# An antibody against the helical face of VHS1022

The surface our antibody covers on the VHS1022 protein is mostly helix, with a short connecting loop. It offers small hydrophobic patches among charged and polar side chains.

Target: MFNVQIINARNLAKKGANLVSTAQINNANRETLESVVKLADRAQELYAIVKESEGGEIPANIKSFIRNADNLRKDYSARAIDPAYSRPERATFETLGNDLSVIVRLAAEIK

Starting antibody Fv: VH: EVQLVESGGGLVKPGGSLKLSCAASGFYFDLFSMSWVRQSPEKRLEWVAEVDKDGDDKYYPDTLTGRFTISRDNAKNTLYLEMTSLRSEDTAMYYCASFWQPPGYWGQGTLVTVSA VL: DIVMTQSPSSLAVSVGEKVTMSCRSSQSLSSKNFFDNSLAWFQQKPGQSPKMLIYWGDSRASGVPDRFTGSGSGTDFTLTISSVQAEDLAVYYCKQEDGTQTFGGGTKLEIK

Here is the predicted structure of the unmutated complex.
Amino acid sequence: MFNVQIINARNLAKKGANLVSTAQINNANRETLESVVKLADRAQELYAIVKESEGGEIPANIKSFIRNADNLRKDYSARAIDPAYSRPERATFETLGNDLSVIVRLAAEIK
Amino acid sequence: EVQLVESGGGLVKPGGSLKLSCAASGFYFDLFSMSWVRQSPEKRLEWVAEVDKDGDDKYYPDTLTGRFTISRDNAKNTLYLEMTSLRSEDTAMYYCASFWQPPGYWGQGTLVTVSA
Amino acid sequence: DIVMTQSPSSLAVSVGEKVTMSCRSSQSLSSKNFFDNSLAWFQQKPGQSPKMLIYWGDSRASGVPDRFTGSGSGTDFTLTISSVQAEDLAVYYCKQEDGTQTFGGGTKLEIK
């Protein structure tokens, strides 16, 4: 039986990598790419901690991770409907916001 | 559009040295780790080196340690591979690549031939 | 270093057929090695650079058709093409990243 915390942390790291890929493929600007890369790196760090402890420790920075991810989600959701952005840009922010919603929910399951 | 363009390959005698370059464009180079991979005439792929986004951490297979040095210049969006003490078995197409984020990018390669 | 062994070395199939090829590592790539999700698959068409198909064992890279599926764990990994197309003519390589990086020897896919 696989440890559920290791599985959840691995899936979080995978979602972080996918978020970067989505931003890159959609030609997101540098600000957006820096933010999603930083979040993805933190997800990798969380995975390393959970994996090393064999699922026995909750990473100390998980609450900060959730807050940062949710702040990005809110920001991108707002940009997705902001007419100051082009139609392709708004579509990109909508996709990233949806991906971040999944990331926030998955991170909340790491207990 | 992501482009990775390698240069600096050529013919070199055994014992010689060569420095390869890879010019990157179409993405924010300084956000990603970069790698060199080579492909022998027999089509075998071999990882050669990797460097982190800041240029601080460098990794090599044990078989190449001491002969090859990876580096990067983020101001120039350029990756480098310095090769010394070249041998005939180093003959290969050398690719610049990024693997640490999908979709993964490869250049078109630069040919290094080591022959007496 | 971890040795990656691919089989078969080559095969020929008709368009529409299902293809399965395997990659075996000399050590487990599971969570016990702290790098259990570092397996990738690459496609190299004639005259081209390799292209990533699958990363983290089972995740398709962007733009890769649904007919490509990565699976497996531990020491045994499989790339499956559910219905081969003419454009799938290539050599397929697996790669692991458990500390160092090593590639398999490749599986050449030919179309009859």

HC and LC mark the antibody's heavy and light chains, each numbered sequentially; residues without either label belong to the target. At the start, HC CDR-H1 covers the region around Arg30, Leu33 and Val37, while the LC reaches Arg10, Lys14 and Lys51. Every structure and outcome we will see is computed, and none is measured in a lab.

## 1. LC Asn33 to Arg

This variant is predicted to gain affinity, and we keep it. In CDR-L1, the asparagine grazes Lys51 and the arginine only grazes Ala48. The benefit may be indirect: LC Ser31 gains a backbone hydrogen bond with Lys51, and HC Gln101 settles against Ala17.

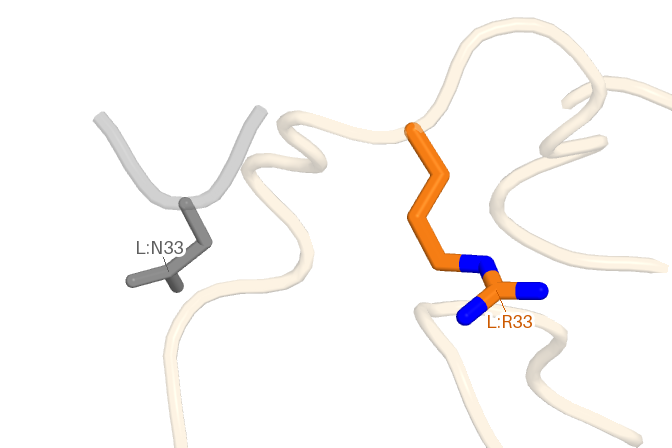
LC Asn33 to Arg, with the old side chain gray and the new one orange; target residues, blue in these close-ups, are too distant to appear here. In every panel, a dashed line is a polar contact in that particular model; the text follows the consensus of the predictions, so the two can differ.

## 2. LC Asp36 to Gly

With this mutation, predicted binding is maintained. The aspartate has no steady partner, and glycine merely brushes Gln44, while HC Gln101 leaves Ala17. The best design so far stands.

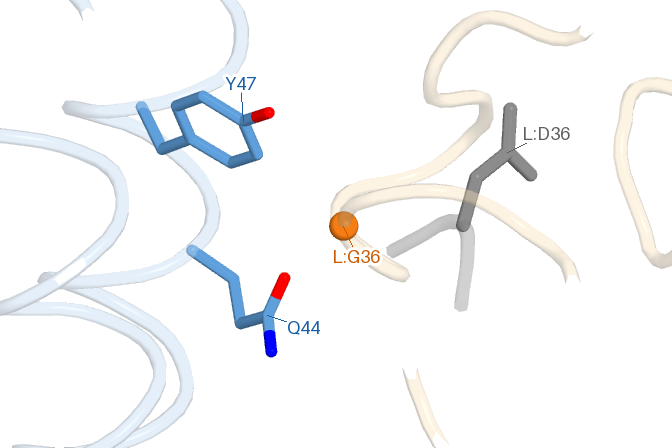
LC Asp36 to Gly, with Gln44 and Tyr47.

## 3. HC Leu31 to Ala, LC Phe34 to Trp

The modelled interface is far less stable, so we drop both. HC Leu31 packs against Leu33 and Glu34, and LC Phe34 against Ala48. The variant cannot be placed reliably, and we cannot separate shrinking one side chain from enlarging the other.

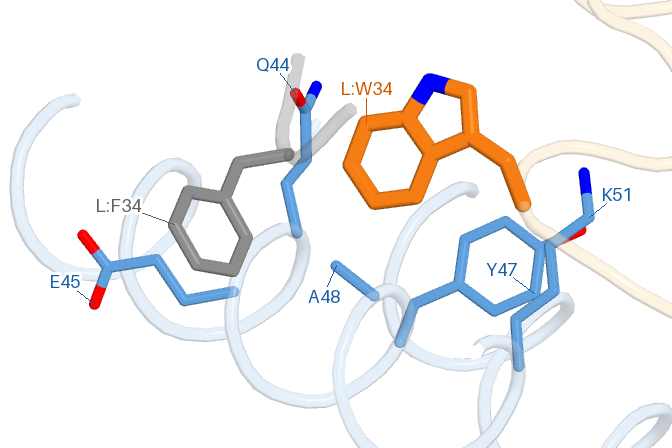
LC Phe34 to Trp, overlaid on the earlier pose near Tyr47, Ala48 and Lys51.

## 4. HC Phe32 to Glu, LC Phe34 to Arg

We expect this variant to lose much of its affinity, and discard it. Its position on the target is uncertain. HC Phe32 normally rests on Val20 and Val37, plausibly poor company for a charge, but LC Phe34 is replaced too.

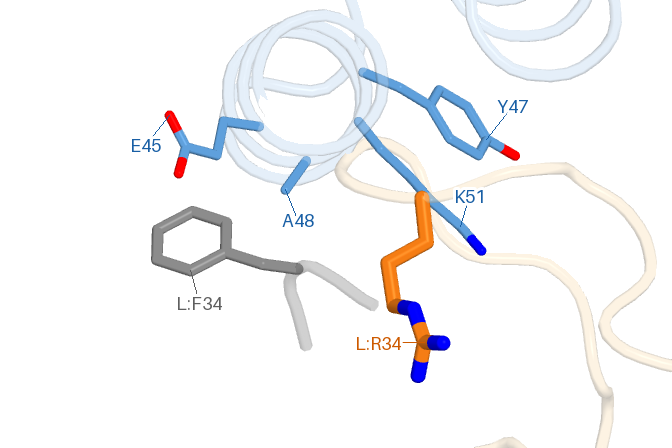
LC Phe34 to Arg, overlaid on the earlier pose near Glu45, Ala48 and Lys51.

## 5. HC Gly26 to Phe, LC Phe34 to Ser

With these applied, predicted binding is reduced, and neither stays. HC Gly26 just reaches Gln24, where a ring might crowd it, and serine offers Ala48 less to pack against. Without a dependable pose, both explanations are guesses.

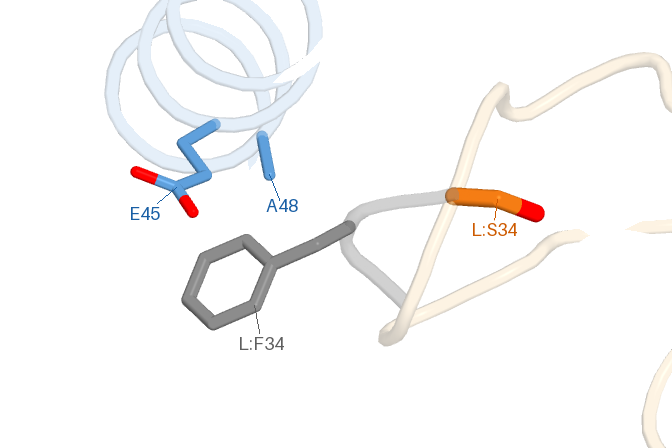
LC Phe34 to Ser, with Glu45 and Ala48.

## 6. HC Pro103 to Leu, LC Phe34 to Gln, LC Phe35 to Pro, LC Asp36 to Gly

The computed interface is more stable, and all four carry forward. In CDR-H3, HC Leu103 packs against Ser21 and Gln24, where proline had no steady contact. LC Pro35 nestles against Arg10, Ala13 and Tyr47, whereas phenylalanine only skimmed Gln44.

LC Gln34 gives up the Ala48 packing and, like LC Gly36, touches the target only lightly. So phenylalanine at LC 34 is dispensable in this loop. The new packing probably helps, though no mutation earns the credit alone.

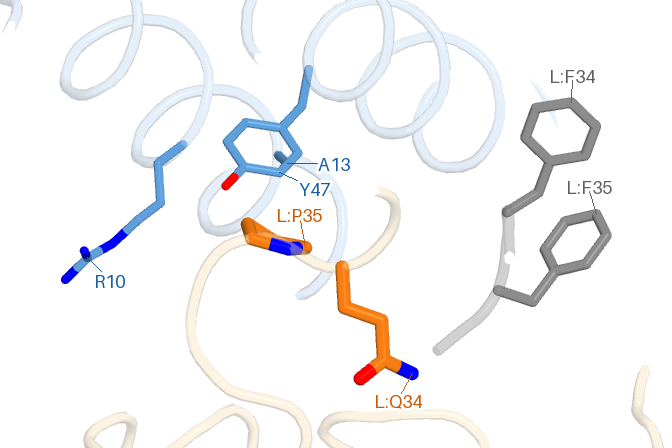
LC Phe35 to Pro and LC Phe34 to Gln, with Arg10, Ala13 and Tyr47.

## 7. HC Trp100 to Lys

This variant is predicted to bind more tightly and becomes the best design so far. Tryptophan lies against Val20; lysine instead forms a salt bridge with Asp41. A long, positive side chain apparently serves this CDR-H3 position better than a large ring.

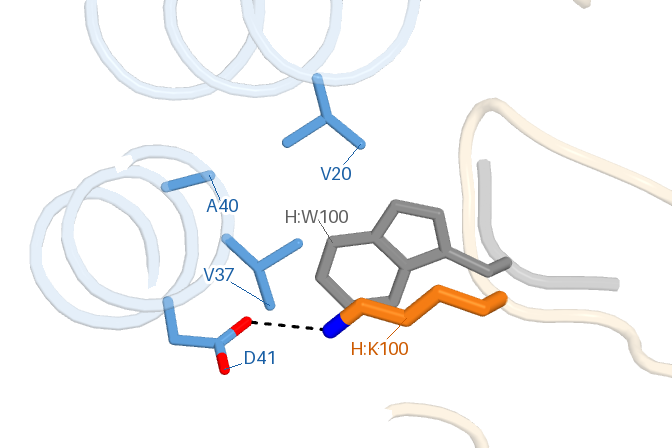
HC Trp100 to Lys, with Val20 and Asp41.

## 8. HC Leu31 to Ala

With this mutation alone, modelled binding weakens, so leucine stays. Alanine seems too short to reach Leu33 and Glu34. Nearby, HC Tyr28 shifts toward Glu34, losing its packing on Asn29 and its hydrogen bond to the Arg30 backbone. The leucine may therefore also help seat the loop.

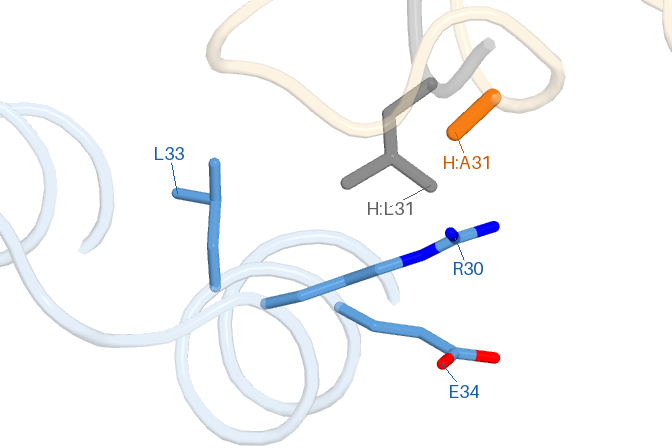
HC Leu31 to Ala, with Arg30, Leu33 and Glu34.

## 9. LC Arg33 to Asn

The interface is predicted to be about as stable as before, and we retain arginine. Both residues only skim the surface around Gln44 and Ala48. Arginine's earlier advantage seems to have faded in the remodelled design.

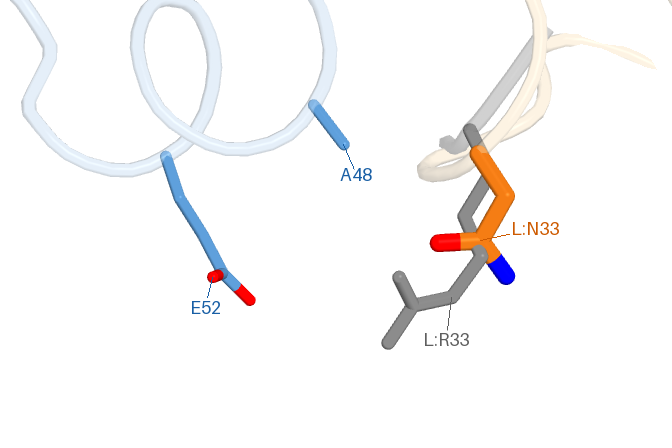
LC Arg33 to Asn, with Ala48 and Glu52.

## 10. HC Leu31 to Ile, LC Ser31 to Arg

We expect this variant to lose affinity, and set it aside. Isoleucine preserves the packing on Leu33 and Glu34. LC Arg31 loses the backbone hydrogen bond with Lys51 and brings like charges together, while LC Trp56 leaves Ala17. The arginine is a reasonable suspect, but the mutations are not separated.

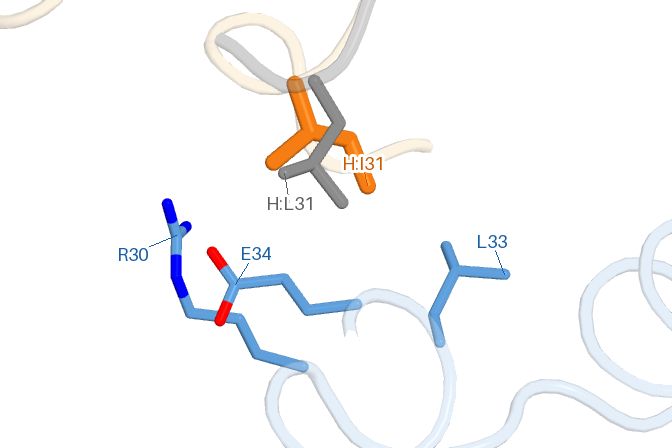
HC Leu31 to Ile, with Arg30, Leu33 and Glu34.

## 11. HC Gln101 to Phe, HC Gly104 to Asn

With these applied, predicted binding is enhanced, and we keep both. Neither original residue has a steady target contact. The phenylalanine only grazes Ala17 and the asparagine finds no partner, so the contacts do not explain the gain.

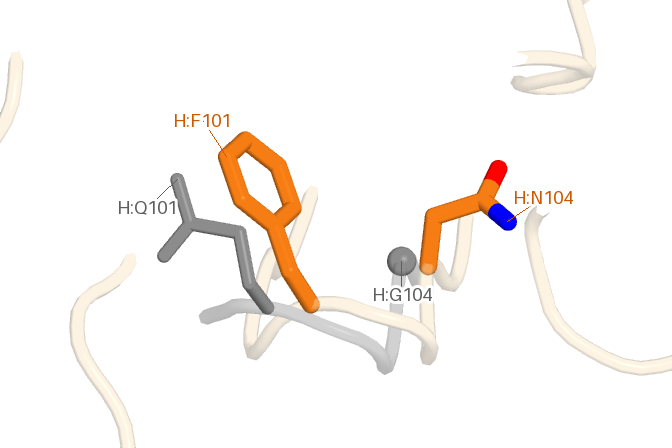
HC Gln101 to Phe and HC Gly104 to Asn, with no target residue close enough to draw.

## 12. HC Phe32 to Tyr, HC Tyr105 to Arg, LC Ser31 to Ile, LC Gly36 to Ala

The modelled interface is much less stable, and none is kept. HC Tyr32 trades Leu33 for Val37 and a hydrogen bond to Gln24, which HC 105 barely reaches either way. LC Ile31 swaps the Lys51 bond for packing on Ala48, and LC Ala36 drifts out of contact.

Meanwhile, LC Pro35 loses Arg10 and Ala13, and HC Pro102 loses Ser21. The new contacts apparently cannot make up for those disturbed.

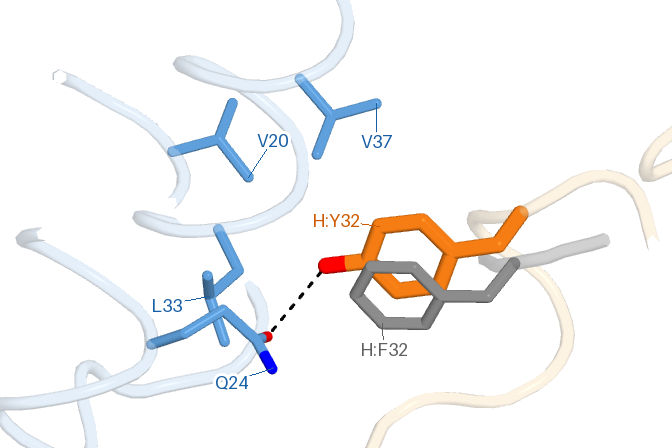
HC Phe32 to Tyr, with Gln24, Leu33 and Val37.

## 13. LC Ser59 to Thr

This variant is predicted to lose affinity, so serine stays. In CDR-L2, serine hydrogen-bonds to Lys14, which threonine hardly reaches. The extra methyl group may keep the hydroxyl from lining up. HC Leu103 also slips off Ser21.

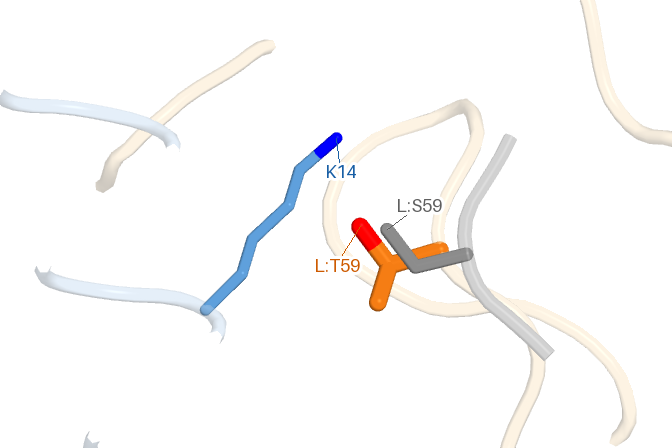
LC Ser59 to Thr, with Lys14.

## 14. HC Tyr28 to Ser, LC Ser62 to Thr

With this pair, computed binding is reduced, and we drop both. LC Thr62 preserves the hydrogen bond to Ser21. HC Ser28, however, loses tyrosine's packing across Asn29, Arg30 and Leu33 and its bond to the Arg30 backbone, the likelier cause.

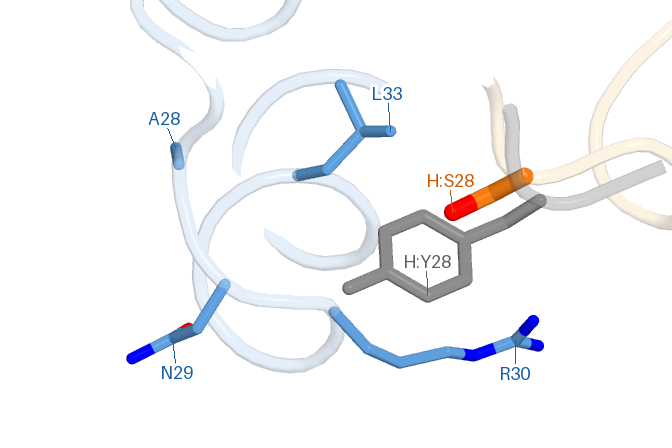
HC Tyr28 to Ser, with Asn29, Arg30 and Leu33.

## 15. HC Ser33 to Glu

The predicted interface is about as stable as before, and serine remains. Neither side chain steadily engages the target. LC Trp56 leaves Ala13 and LC Ser31 loses its Lys51 bond, suggesting that this bond is not essential.

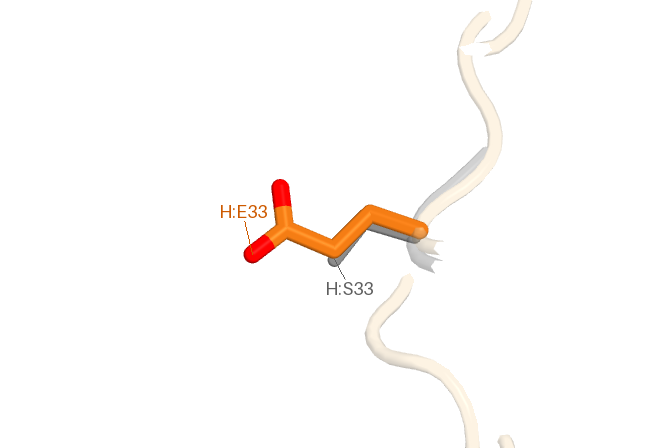
HC Ser33 to Glu, with no target residue close enough to draw.

## 16. LC Asn37 to Gln, LC Ser59 to Thr

We expect this variant to bind less tightly, and keep neither mutation. LC 37 has no lasting contact in either form. Threonine again loses the Lys14 hydrogen bond, consistent with its effect alone.

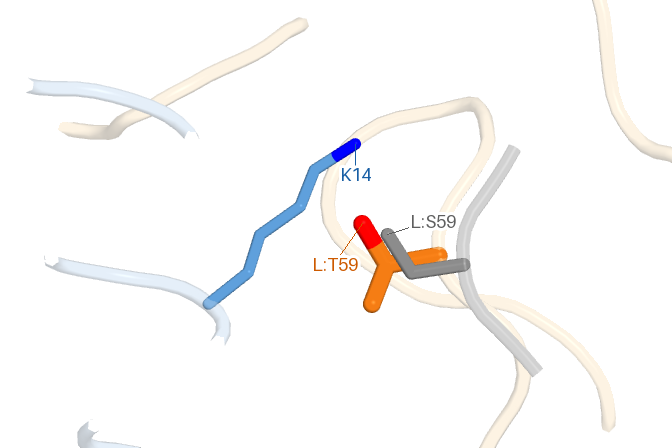
LC Ser59 to Thr, with Lys14.

## 17. HC Lys100 to Arg, HC Pro102 to Gly, LC Gln34 to Asn, LC Glu97 to Thr

With these applied, modelled binding is maintained, and the best design so far stands. HC Arg100 keeps the Asp41 salt bridge, and both it and LC Asn34 gain hydrogen bonds to Gln44. HC Gly102 gives up proline's packing on Ala17 and Ser21, while LC 97 stays out of contact. Gains and losses may cancel.

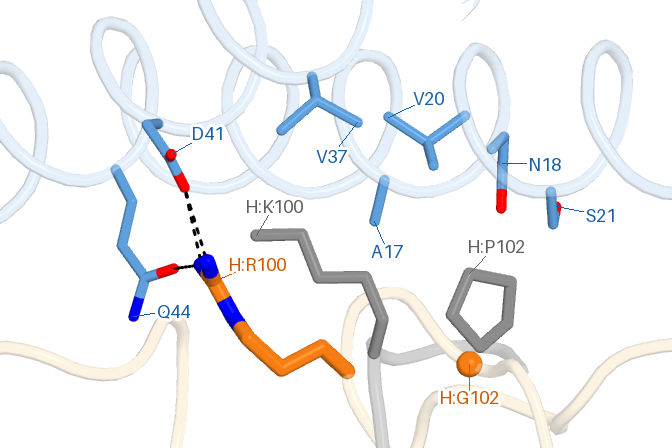
HC Lys100 to Arg and HC Pro102 to Gly, with Ala17, Ser21, Asp41 and Gln44.

## 18. HC Asp52 to Asn, HC Phe99 to Glu

The interface is predicted to be less stable, so we discard both. Neither position steadily contacts the target before or after. Yet HC Lys100 loses its Asp41 salt bridge, and HC Pro102 moves from Ala17 and Ser21 to Val20. One or both original residues may support CDR-H3's shape.

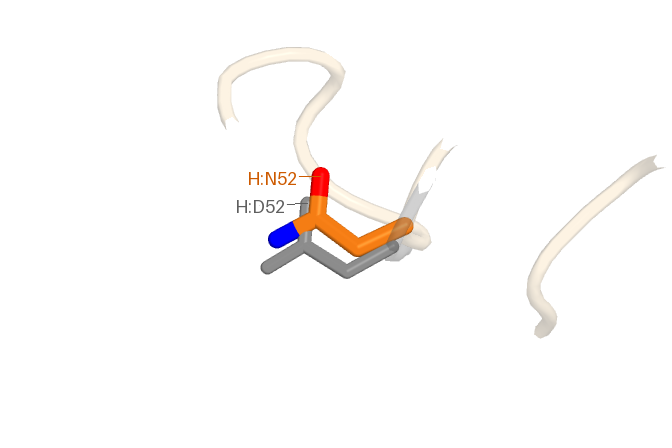
HC Asp52 to Asn, with no target residue close enough to draw.

## What the predictions favor

The best design overall comes from trial 11, with a confidently modelled interface and far better predicted binding than the start. It carries HC Lys100, Phe101, Leu103 and Asn104, and LC Arg33, Gln34, Pro35 and Gly36.

Final sequence: VH: EVQLVESGGGLVKPGGSLKLSCAASGFYFDLFSMSWVRQSPEKRLEWVAEVDKDGDDKYYPDTLTGRFTISRDNAKNTLYLEMTSLRSEDTAMYYCASFKFPLNYWGQGTLVTVSA VL: DIVMTQSPSSLAVSVGEKVTMSCRSSQSLSSKRQPGNSLAWFQQKPGQSPKMLIYWGDSRASGVPDRFTGSGSGTDFTLTISSVQAEDLAVYYCKQEDGTQTFGGGTKLEIK

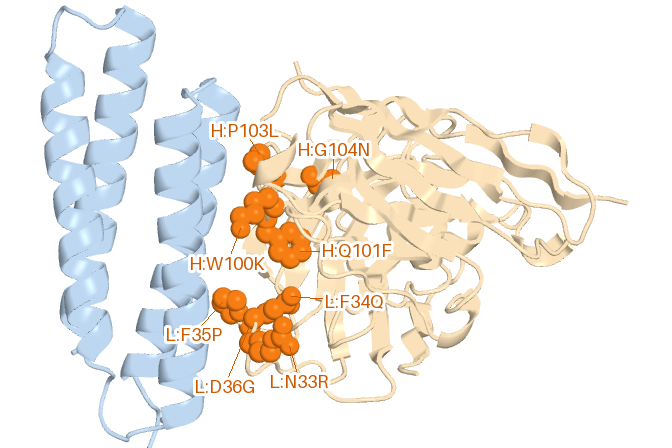
The final complex, with the target pale blue, the antibody pale orange and mutated side chains as orange spheres.

Around Arg30 and Leu33, the predictions favor substantial packing from HC Tyr28, Leu31 and Phe32, with HC Asp30 pairing with Arg30. For Asp41, they favor a long, positive side chain at HC 100: lysine, or plausibly arginine. HC Pro102 and Leu103 supply nonpolar cover from Ala17 to Ile25.

On the light chain, they favor compact LC Pro35 between Arg10 and Tyr47, LC Trp56 against Ala13 and Lys14, and acidic LC Asp58 facing Arg10 and Lys14. Small hydroxyl side chains at LC 59 and LC 62 bond to Lys14 and Ser21.

They argue against shrinking HC Leu31 or putting threonine at LC 59. Less certainly, since these mutations come in groups, they discourage trimming HC Tyr28, charging HC 32, or disturbing HC Asp52 and Phe99 behind the interface.